Engineer: The target is a nucleoside phosphorylase from Campylobacter.

Target sequence: MAHVHGKNCGVLEDIPENRFLIPVSALRDEGTSYHYLPPSREVEISKAGINAIESALSQKNIPYWEVKTWTTDGFYRETVEMVQYRKEEGCQVVEMECSALAACAKFRKVTWAMLLFSADTLADPHKYQEREWGKTSISIALELALDAVLSVVEE

Starting minibinder: SGRLERAFNELIDIARNAPEGEFEDQLDRSAARVLDAAKSVPGGRELQRKVRNLVSALHGLLRQFQNDPEKRMMARQALAPVAKKLLRQALAQ

Structure prediction before any mutation:
């Protein structure tokens, strides 16, 4: 069984806006993943899931960037020092779900991957161009999520 | 081929038009008819696997958006182009 989760994210480095990003690993700065997997600093995302998303993007000639994400449930504790530590650990983006969902999927033996987009502008209702782009990007991301599961290779 | 096409067209119609409260039940029944039709076509096992994955993925999105009617409708609408692609691939076998 396969699933692709689509989500917007914050960026920690100079990643251009409006990019599709594919997490290949997630730093576990949250409690939920520890209910599903033994302690480790990171969870790796399914290679089969990553390949399926990349295949869907490539078939549509959509550029993408592989990233390491920082998954945190302490969003209001982001300080300059904490951000620097995560960047030094290789994290390029931040969100609140990836490592928890990946751990749950691994525990349940579900092929799972995540499609992120670096589009804070997708949520800004005050700019007509960004709002219109955001609905288009969400629609494209949902179609890509469904399309990607057609490319998952059975074991 | 005619049976498979009718089953896929039903699936697409449900995605676009079914009442929200009935959608998931109608989706599952239509998917069962697509799976049954796929038994008699070349590559039918692989087609069945893809249909099951597609329907499962859509259920996952609907759970993700359980409190967001706009995104639930967007997820339903995303099914049609993917199902059409899958049908075209199946008929090209």
């Amino acid at each position: 069984m396969a699933h692709v989760h689509g989500k917007n994210c914050g960026v920690l480095e100079d990643i251009p806006e409006n990019r599709f990003l594919i997490p290949v690993s997630a730093l576990r700065d949250e409690g939920t993943s520890y209910h599903y997997l033994p302690p480790s600093r990171e969870v790796e995302i399914s290679k089969a899931g990553i390949n399926a998303i990349e295949s869907a993007l490539s078939q549509k000639n959509i550029p993408y960037w592989e990233v390491k994400t920082w998954t945190t449930d302490g969003f209001y504790r982001e300080t300059v020092e904490m951000v620097q530590y995560r960047k030094e650990e290789g994290c390029q983006v931040v969100e609140m779900e990836c490592s928890a969902l990946a751990a749950c999927a691994k525990f349940r033996k579900v092929t799972w991957a995540m499609l992120l987009f670096s589009a804070d502008t997708l949520a800004d209702p005050h700019k007509y161009q960004e709002r219109e782009w955001g609905k288009t990007s969400i629609s494209i991301a949902l179609e890509l999520a469904l399309d990607a599961v057609l490319s998952v290779v059975e074991e | 081929s005619g049976r498979l096409e009718r089953a896929f067209n039903e699936l697409i119609d449900i995605a676009r038009n079914a009442p929200e409260g009935e959608f998931e039940d109608q989706l599952d029944r239509s998917a069962a008819r697509v799976l049954d039709a796929a038994k008699s076509v070349p590559g039918g096992r692989e087609l069945q696997r893809k249909v099951r994955n597609l329907v499962s993925a859509l259920h996952g999105l609907l759970r993700q958006f359980q409190n967001d009617p706009e995104k639930r409708m967007m997820a339903r609408q995303a099914l049609a182009p993917v199902a059409k692609k899958l049908l075209r691939q199946a008929l090209a076998q």

Analyst: All structures and effects discussed here are computed predictions, not measurements.

Engineer: The first trial changes binder Ser56 to Val and Gln64 to Met. Ser56 touches target Met1, while Gln64 hydrogen-bonds to target His5 and the Gly6 backbone. What happens?

Analyst: The pair ranks worse, so the starting design stays as our template, the best so far. Val56 adds contact with target His3, but Met64 only rests against His5. Losing the amide's hydrogen bonds may be the cost.

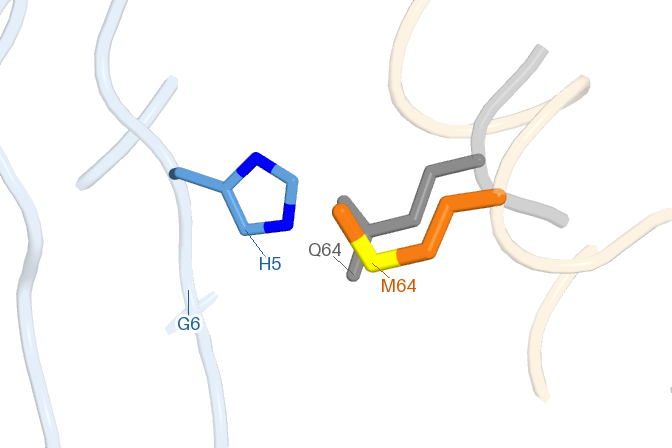
Gln64 to Met near target His5 and Gly6, with the old side chain gray, the new one orange and target residues blue. Each close-up shows one of several predicted models, with close polar atoms joined by dashes; some don't hold up in repeat predictions, and the text doesn't count them.

Engineer: What about Ser56 to Tyr with Phe65 to Tyr? Both sit in binder helix 3, touching target Met1 and Leu142 respectively.

Analyst: This is predicted to bind more tightly and becomes the template. Tyr56 spreads across target Met1, Ala2 and His3, and Tyr65 keeps Leu142. Broader coverage of the target's N-terminus plausibly helps, though either mutation could contribute.

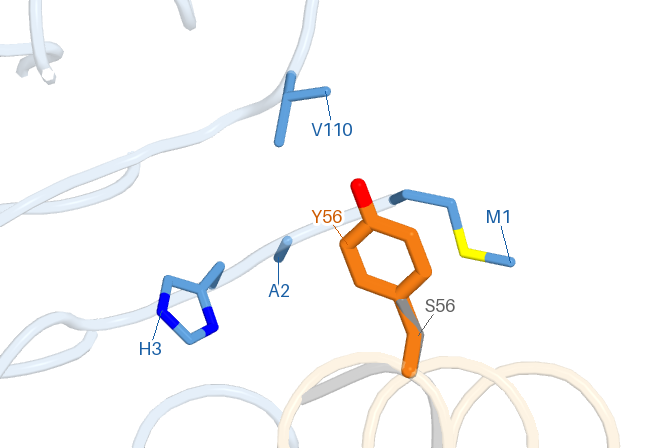
Ser56 to Tyr, with target Met1, Ala2, His3 and Val110.

Engineer: And Arg52 to Lys, where the binder just grazes target Met1?

Analyst: Computed binding is about the same, and the template stays. Lys52 makes no lasting contact, suggesting this position contributes little here.

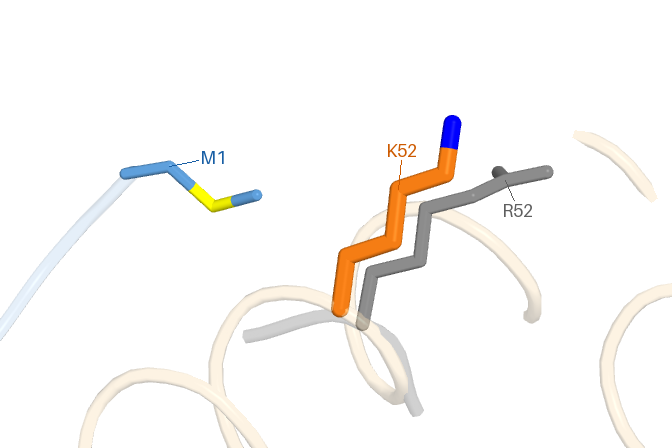
Arg52 to Lys beside target Met1.

Engineer: Next is Asn53 to Ala with Leu61 to Phe. Asn53 lies against target Val149, and Leu61 against His3, Leu142 and Leu146.

Analyst: That ranks far worse. The binder shifts, with Phe61 meeting target Gly6 and Leu142 and Ala53 hardly reaching Val149. Binder Arg49 loses its hydrogen bond to the target Val152 backbone, and Tyr56 leaves Met1 and Ala2. The ring may be too bulky, but its effect can't be separated from Ala53's.

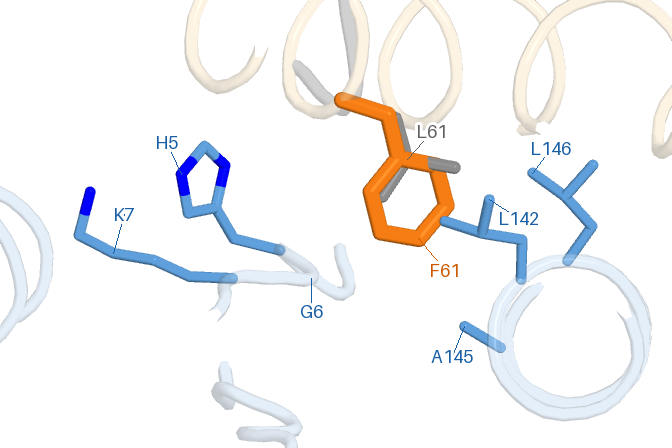
Leu61 to Phe, the old binder laid onto the new pose, with target His5, Gly6, Lys7, Leu142, Ala145 and Leu146.

Engineer: Suppose we change Asn53 to Gln and Gln64 to Asn, the amides touching target Val149 and His5 with Gly6, respectively?

Analyst: Computed binding goes down. Gln53 hydrogen-bonds to the target Ala2 backbone, and Asn64 to His3 and His5. However, position 64 loses Gly6, and hydrogen bonds from binder Arg49 to Val152 and Lys85 to Gln59 disappear. The new bonds apparently don't compensate.

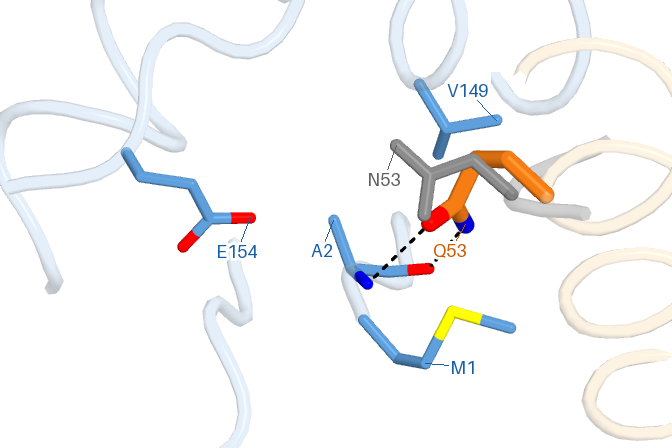
Asn53 to Gln, with target Met1, Ala2, Val149 and Glu154.

Engineer: How does Leu79 to Ala fare? This binder helix 4 residue only brushes target Leu146.

Analyst: It ranks about level and isn't kept. Ala79 brushes Leu146 too, so the longer side chain seems dispensable.

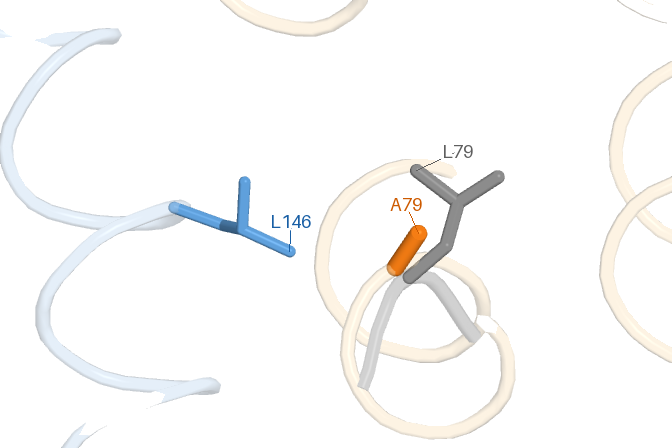
Leu79 to Ala near target Leu146.

Engineer: And Leu54 to Ser, where binder helix 3 rests on that same Leu146?

Analyst: That is expected to reduce affinity sharply. Ser54 only skims target Leu146, Val149 and Leu150. A small polar side chain probably leaves this hydrophobic patch poorly covered.

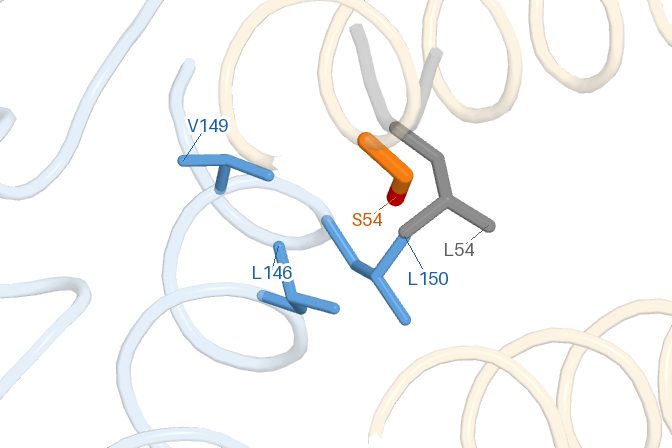
Leu54 to Ser, with target Leu146, Val149 and Leu150.

Engineer: What does Ala75 to Ile do? The binder's alanine lightly touches target Leu142 and Leu146.

Analyst: Predicted binding is essentially unchanged, so the template stands. Ile75 settles against Leu142, but binder Tyr65 and Ala78 lose it, which looks like trading contacts.

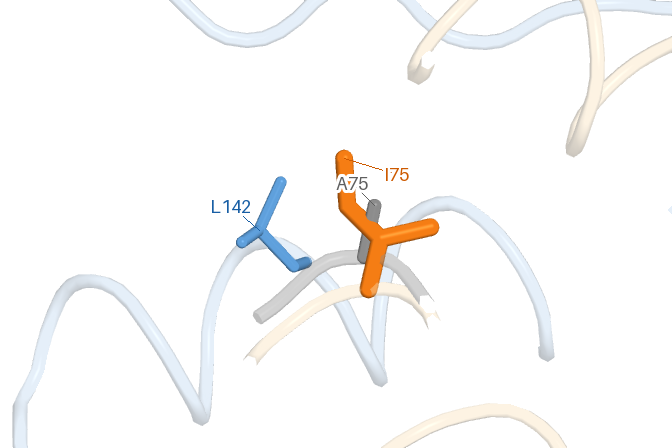
Ala75 to Ile beside target Leu142.

Engineer: Now take Ala57 to Leu with Leu79 to Tyr. Ala57 sits against target Val149, and Leu79 grazes Leu146.

Analyst: The design ranks far worse, and the prediction can't place it reliably. There are no trustworthy contacts to explain this, though crowding from either larger side chain is possible.

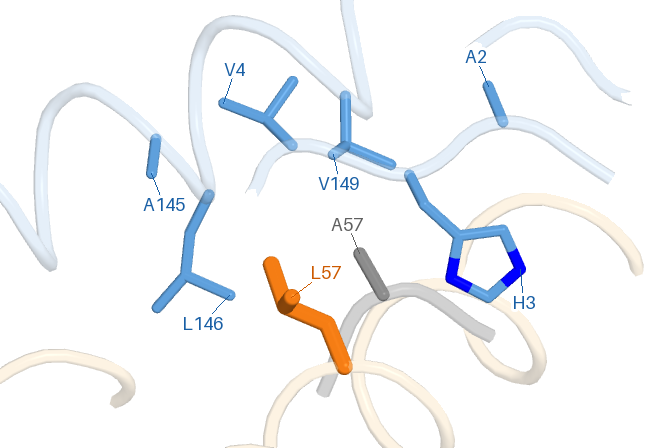
Ala57 to Leu, with target Ala2, His3, Val4, Ala145, Leu146 and Val149.

Engineer: What about Pro81 to Lys, where binder helix 4 meets target Glu143?

Analyst: The ranking hardly moves, and proline stays. Lys81 forms a salt bridge with Glu143, while binder Lys85 loses target Gln59 and Leu86 loses Leu150. The gains and losses may cancel.

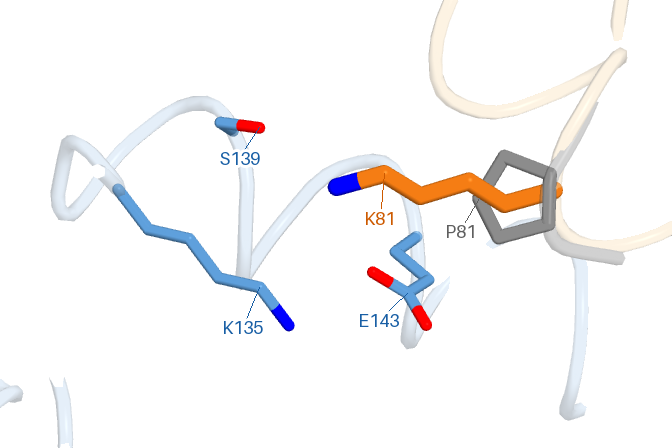
Pro81 to Lys, with target Lys135, Ser139 and Glu143.

Engineer: And Tyr56 to Glu? The binder's ring covers target Met1, Ala2 and His3.

Analyst: Computed binding drops steeply. Glu56 retains only Met1, suggesting that a flexible, charged side chain can't replace the broad aromatic surface.

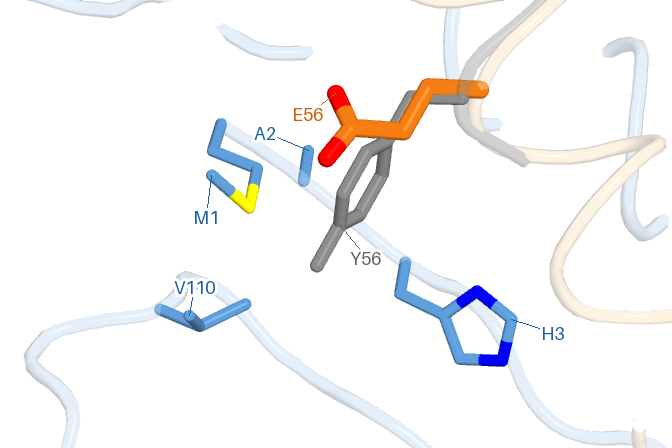
Tyr56 to Glu, with target Met1, Ala2, His3 and Val110.

Engineer: How about Leu61 to Ala? That binder leucine contacts target His3, Leu142 and Leu146.

Analyst: This is expected to enhance affinity, and it becomes the template. Ala61 only grazes His3 and Leu142, but binder Arg52 now rests on target Met1, and Asn53 hydrogen-bonds to the Ala2 backbone. Removing bulk may let helix 3 settle closer to the target's N-terminus.

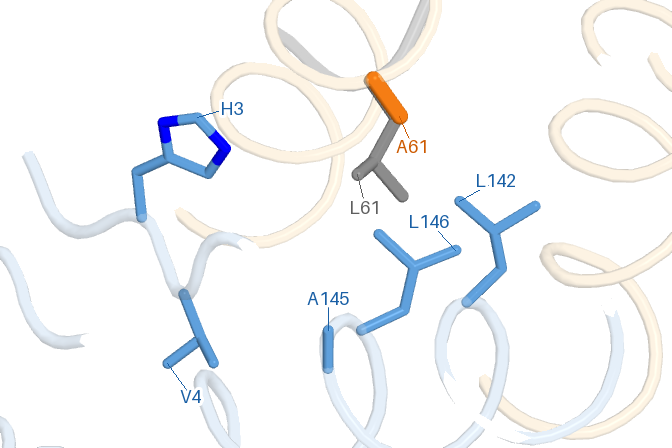
Leu61 to Ala, with target His3, Val4, Leu142, Ala145 and Leu146.

Engineer: Next come Lys50 to Tyr and Met74 to His. Lys50 lies against target Leu150, while Met74 skims Thr136, Ser139 and Leu142.

Analyst: Together they rank far worse, with no dependable binding arrangement. That leaves both the cause and the responsible mutation unclear.

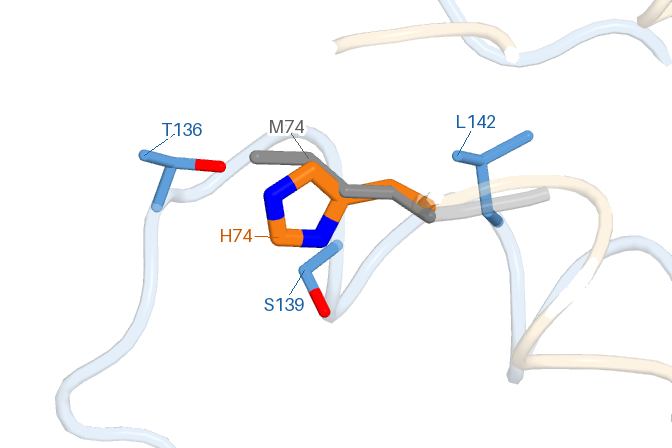
Met74 to His, laid onto the earlier design's pose, with target Thr136, Ser139 and Leu142.

Engineer: What happens with Tyr65 to Leu, where the binder contacts target Ile138 and Leu142?

Analyst: It is predicted to bind much more weakly. Leu65 keeps Leu142 but misses Ile138, while binder Arg52 loses target Met1 and Ala57 loses His3. The ring's reach probably helps seat the whole helix.

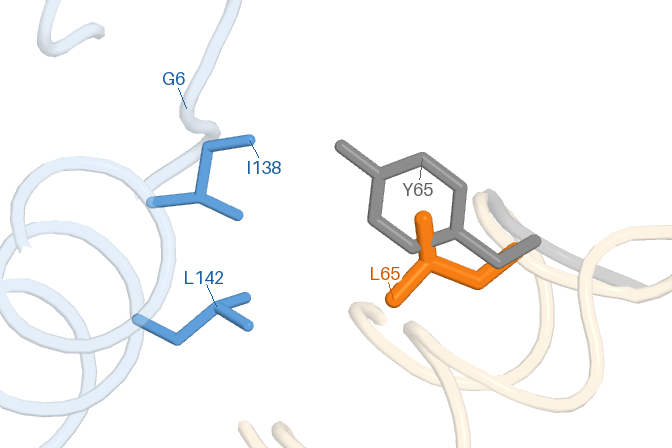
Tyr65 to Leu, with target Gly6, Ile138 and Leu142.

Engineer: And Met74 to Phe with Ala78 to Ser? Met74 has those light contacts around target Ser139, and Ala78 rests on Leu142 and Glu143.

Analyst: Computed binding goes down. Phe74 meets target Ile138 and Ser139, and Ser78 hydrogen-bonds to the Glu143 backbone, but binder positions 75 and 78 both lose Leu142. Uncovering that leucine may outweigh the gains.

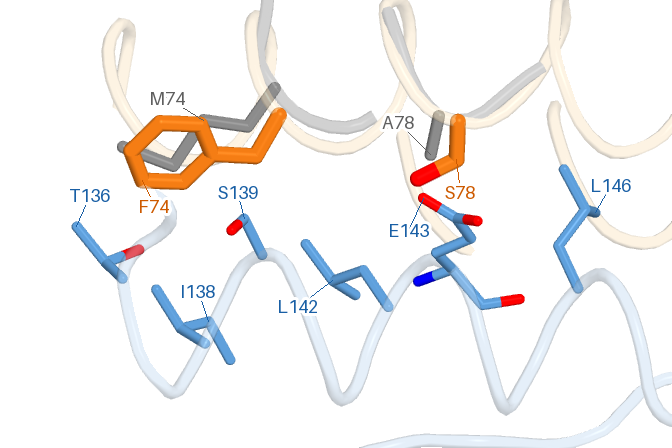
Met74 to Phe and Ala78 to Ser, with target Thr136, Ile138, Ser139, Leu142, Glu143 and Leu146.

Engineer: Consider Asn53 to Gly with Ala61 to Lys. Asn53 bonds to target Ala2 and touches Val149, while Ala61 brushes His3 and Leu142.

Analyst: The pair ranks far worse. Lys61 hydrogen-bonds to the target Val4 backbone and touches Leu142, but Gly53 loses the Ala2 bond, and neighboring binder residues lose Met1, His3 and Val110. Renewed bulk at 61 or glycine's tendency to loosen helices could be responsible.

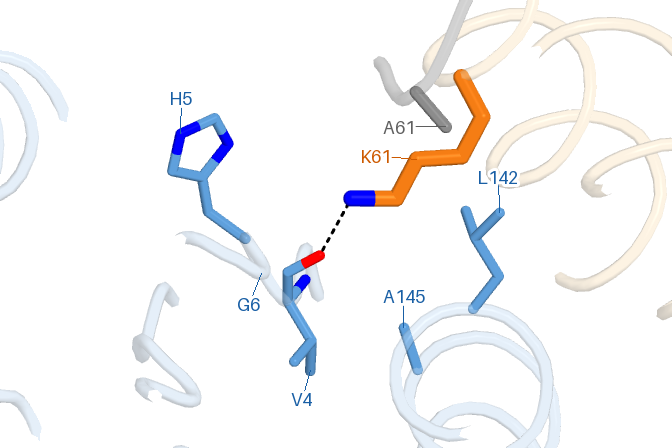
Ala61 to Lys, with target Val4, His5, Gly6, Leu142 and Ala145.

Engineer: What about Tyr56 to Glu on this template, where the ring touches target Val110 as well as Met1, Ala2 and His3?

Analyst: Again, a large loss of affinity is predicted. Glu56 keeps only Met1, and binder Lys50, Arg52 and Asn53 lose their interactions with target Leu150, Met1 and the Ala2 backbone, respectively. The ring appears to steady its neighbors too.

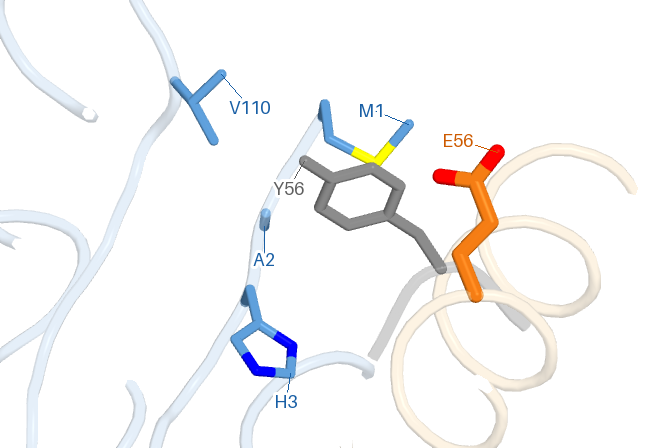
Tyr56 to Glu on the Ala61 template, with target Met1, Ala2, His3 and Val110.

Engineer: Which design is best overall?

Analyst: The one carrying Ser56 to Tyr, Leu61 to Ala and Phe65 to Tyr. It ranks far better than the start, with a confidently predicted interface.

Final sequence: SGRLERAFNELIDIARNAPEGEFEDQLDRSAARVLDAAKSVPGGRELQRKVRNLVYALHGALRQYQNDPEKRMMARQALAPVAKKLLRQALAQ

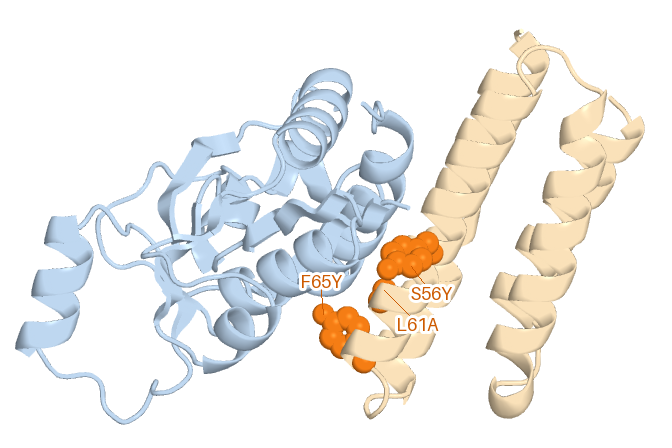
The final complex, with the target pale blue, the binder pale orange and side chains that differ from the start as orange spheres.

Engineer: So what does this target want from a binder?

Analyst: The predictions favor covering both its N-terminal segment and its hydrophobic helical face. Binder Tyr56 spans target Met1 to His3, an aromatic ring at 65 reaches Ile138 and Leu142, and hydrophobic Leu54 covers Leu146. Between them, a small alanine suits 61, and perhaps 57.

The best model also uses binder Arg49, Asn53 and Gln64 for hydrogen bonds to the target backbone. From helix 4, Val82 and Leu86 cover target Leu150 and Lys85 pairs with Asp147, though those three positions go untested.

The predictions argue against glutamate at 56, serine at 54 and leucine at 65. Bulk at 57 or 61 and replacing the amides at 53 or 64 also look risky, although much of that evidence comes from paired mutations. An added contact brings no dependable gain when existing ones are lost.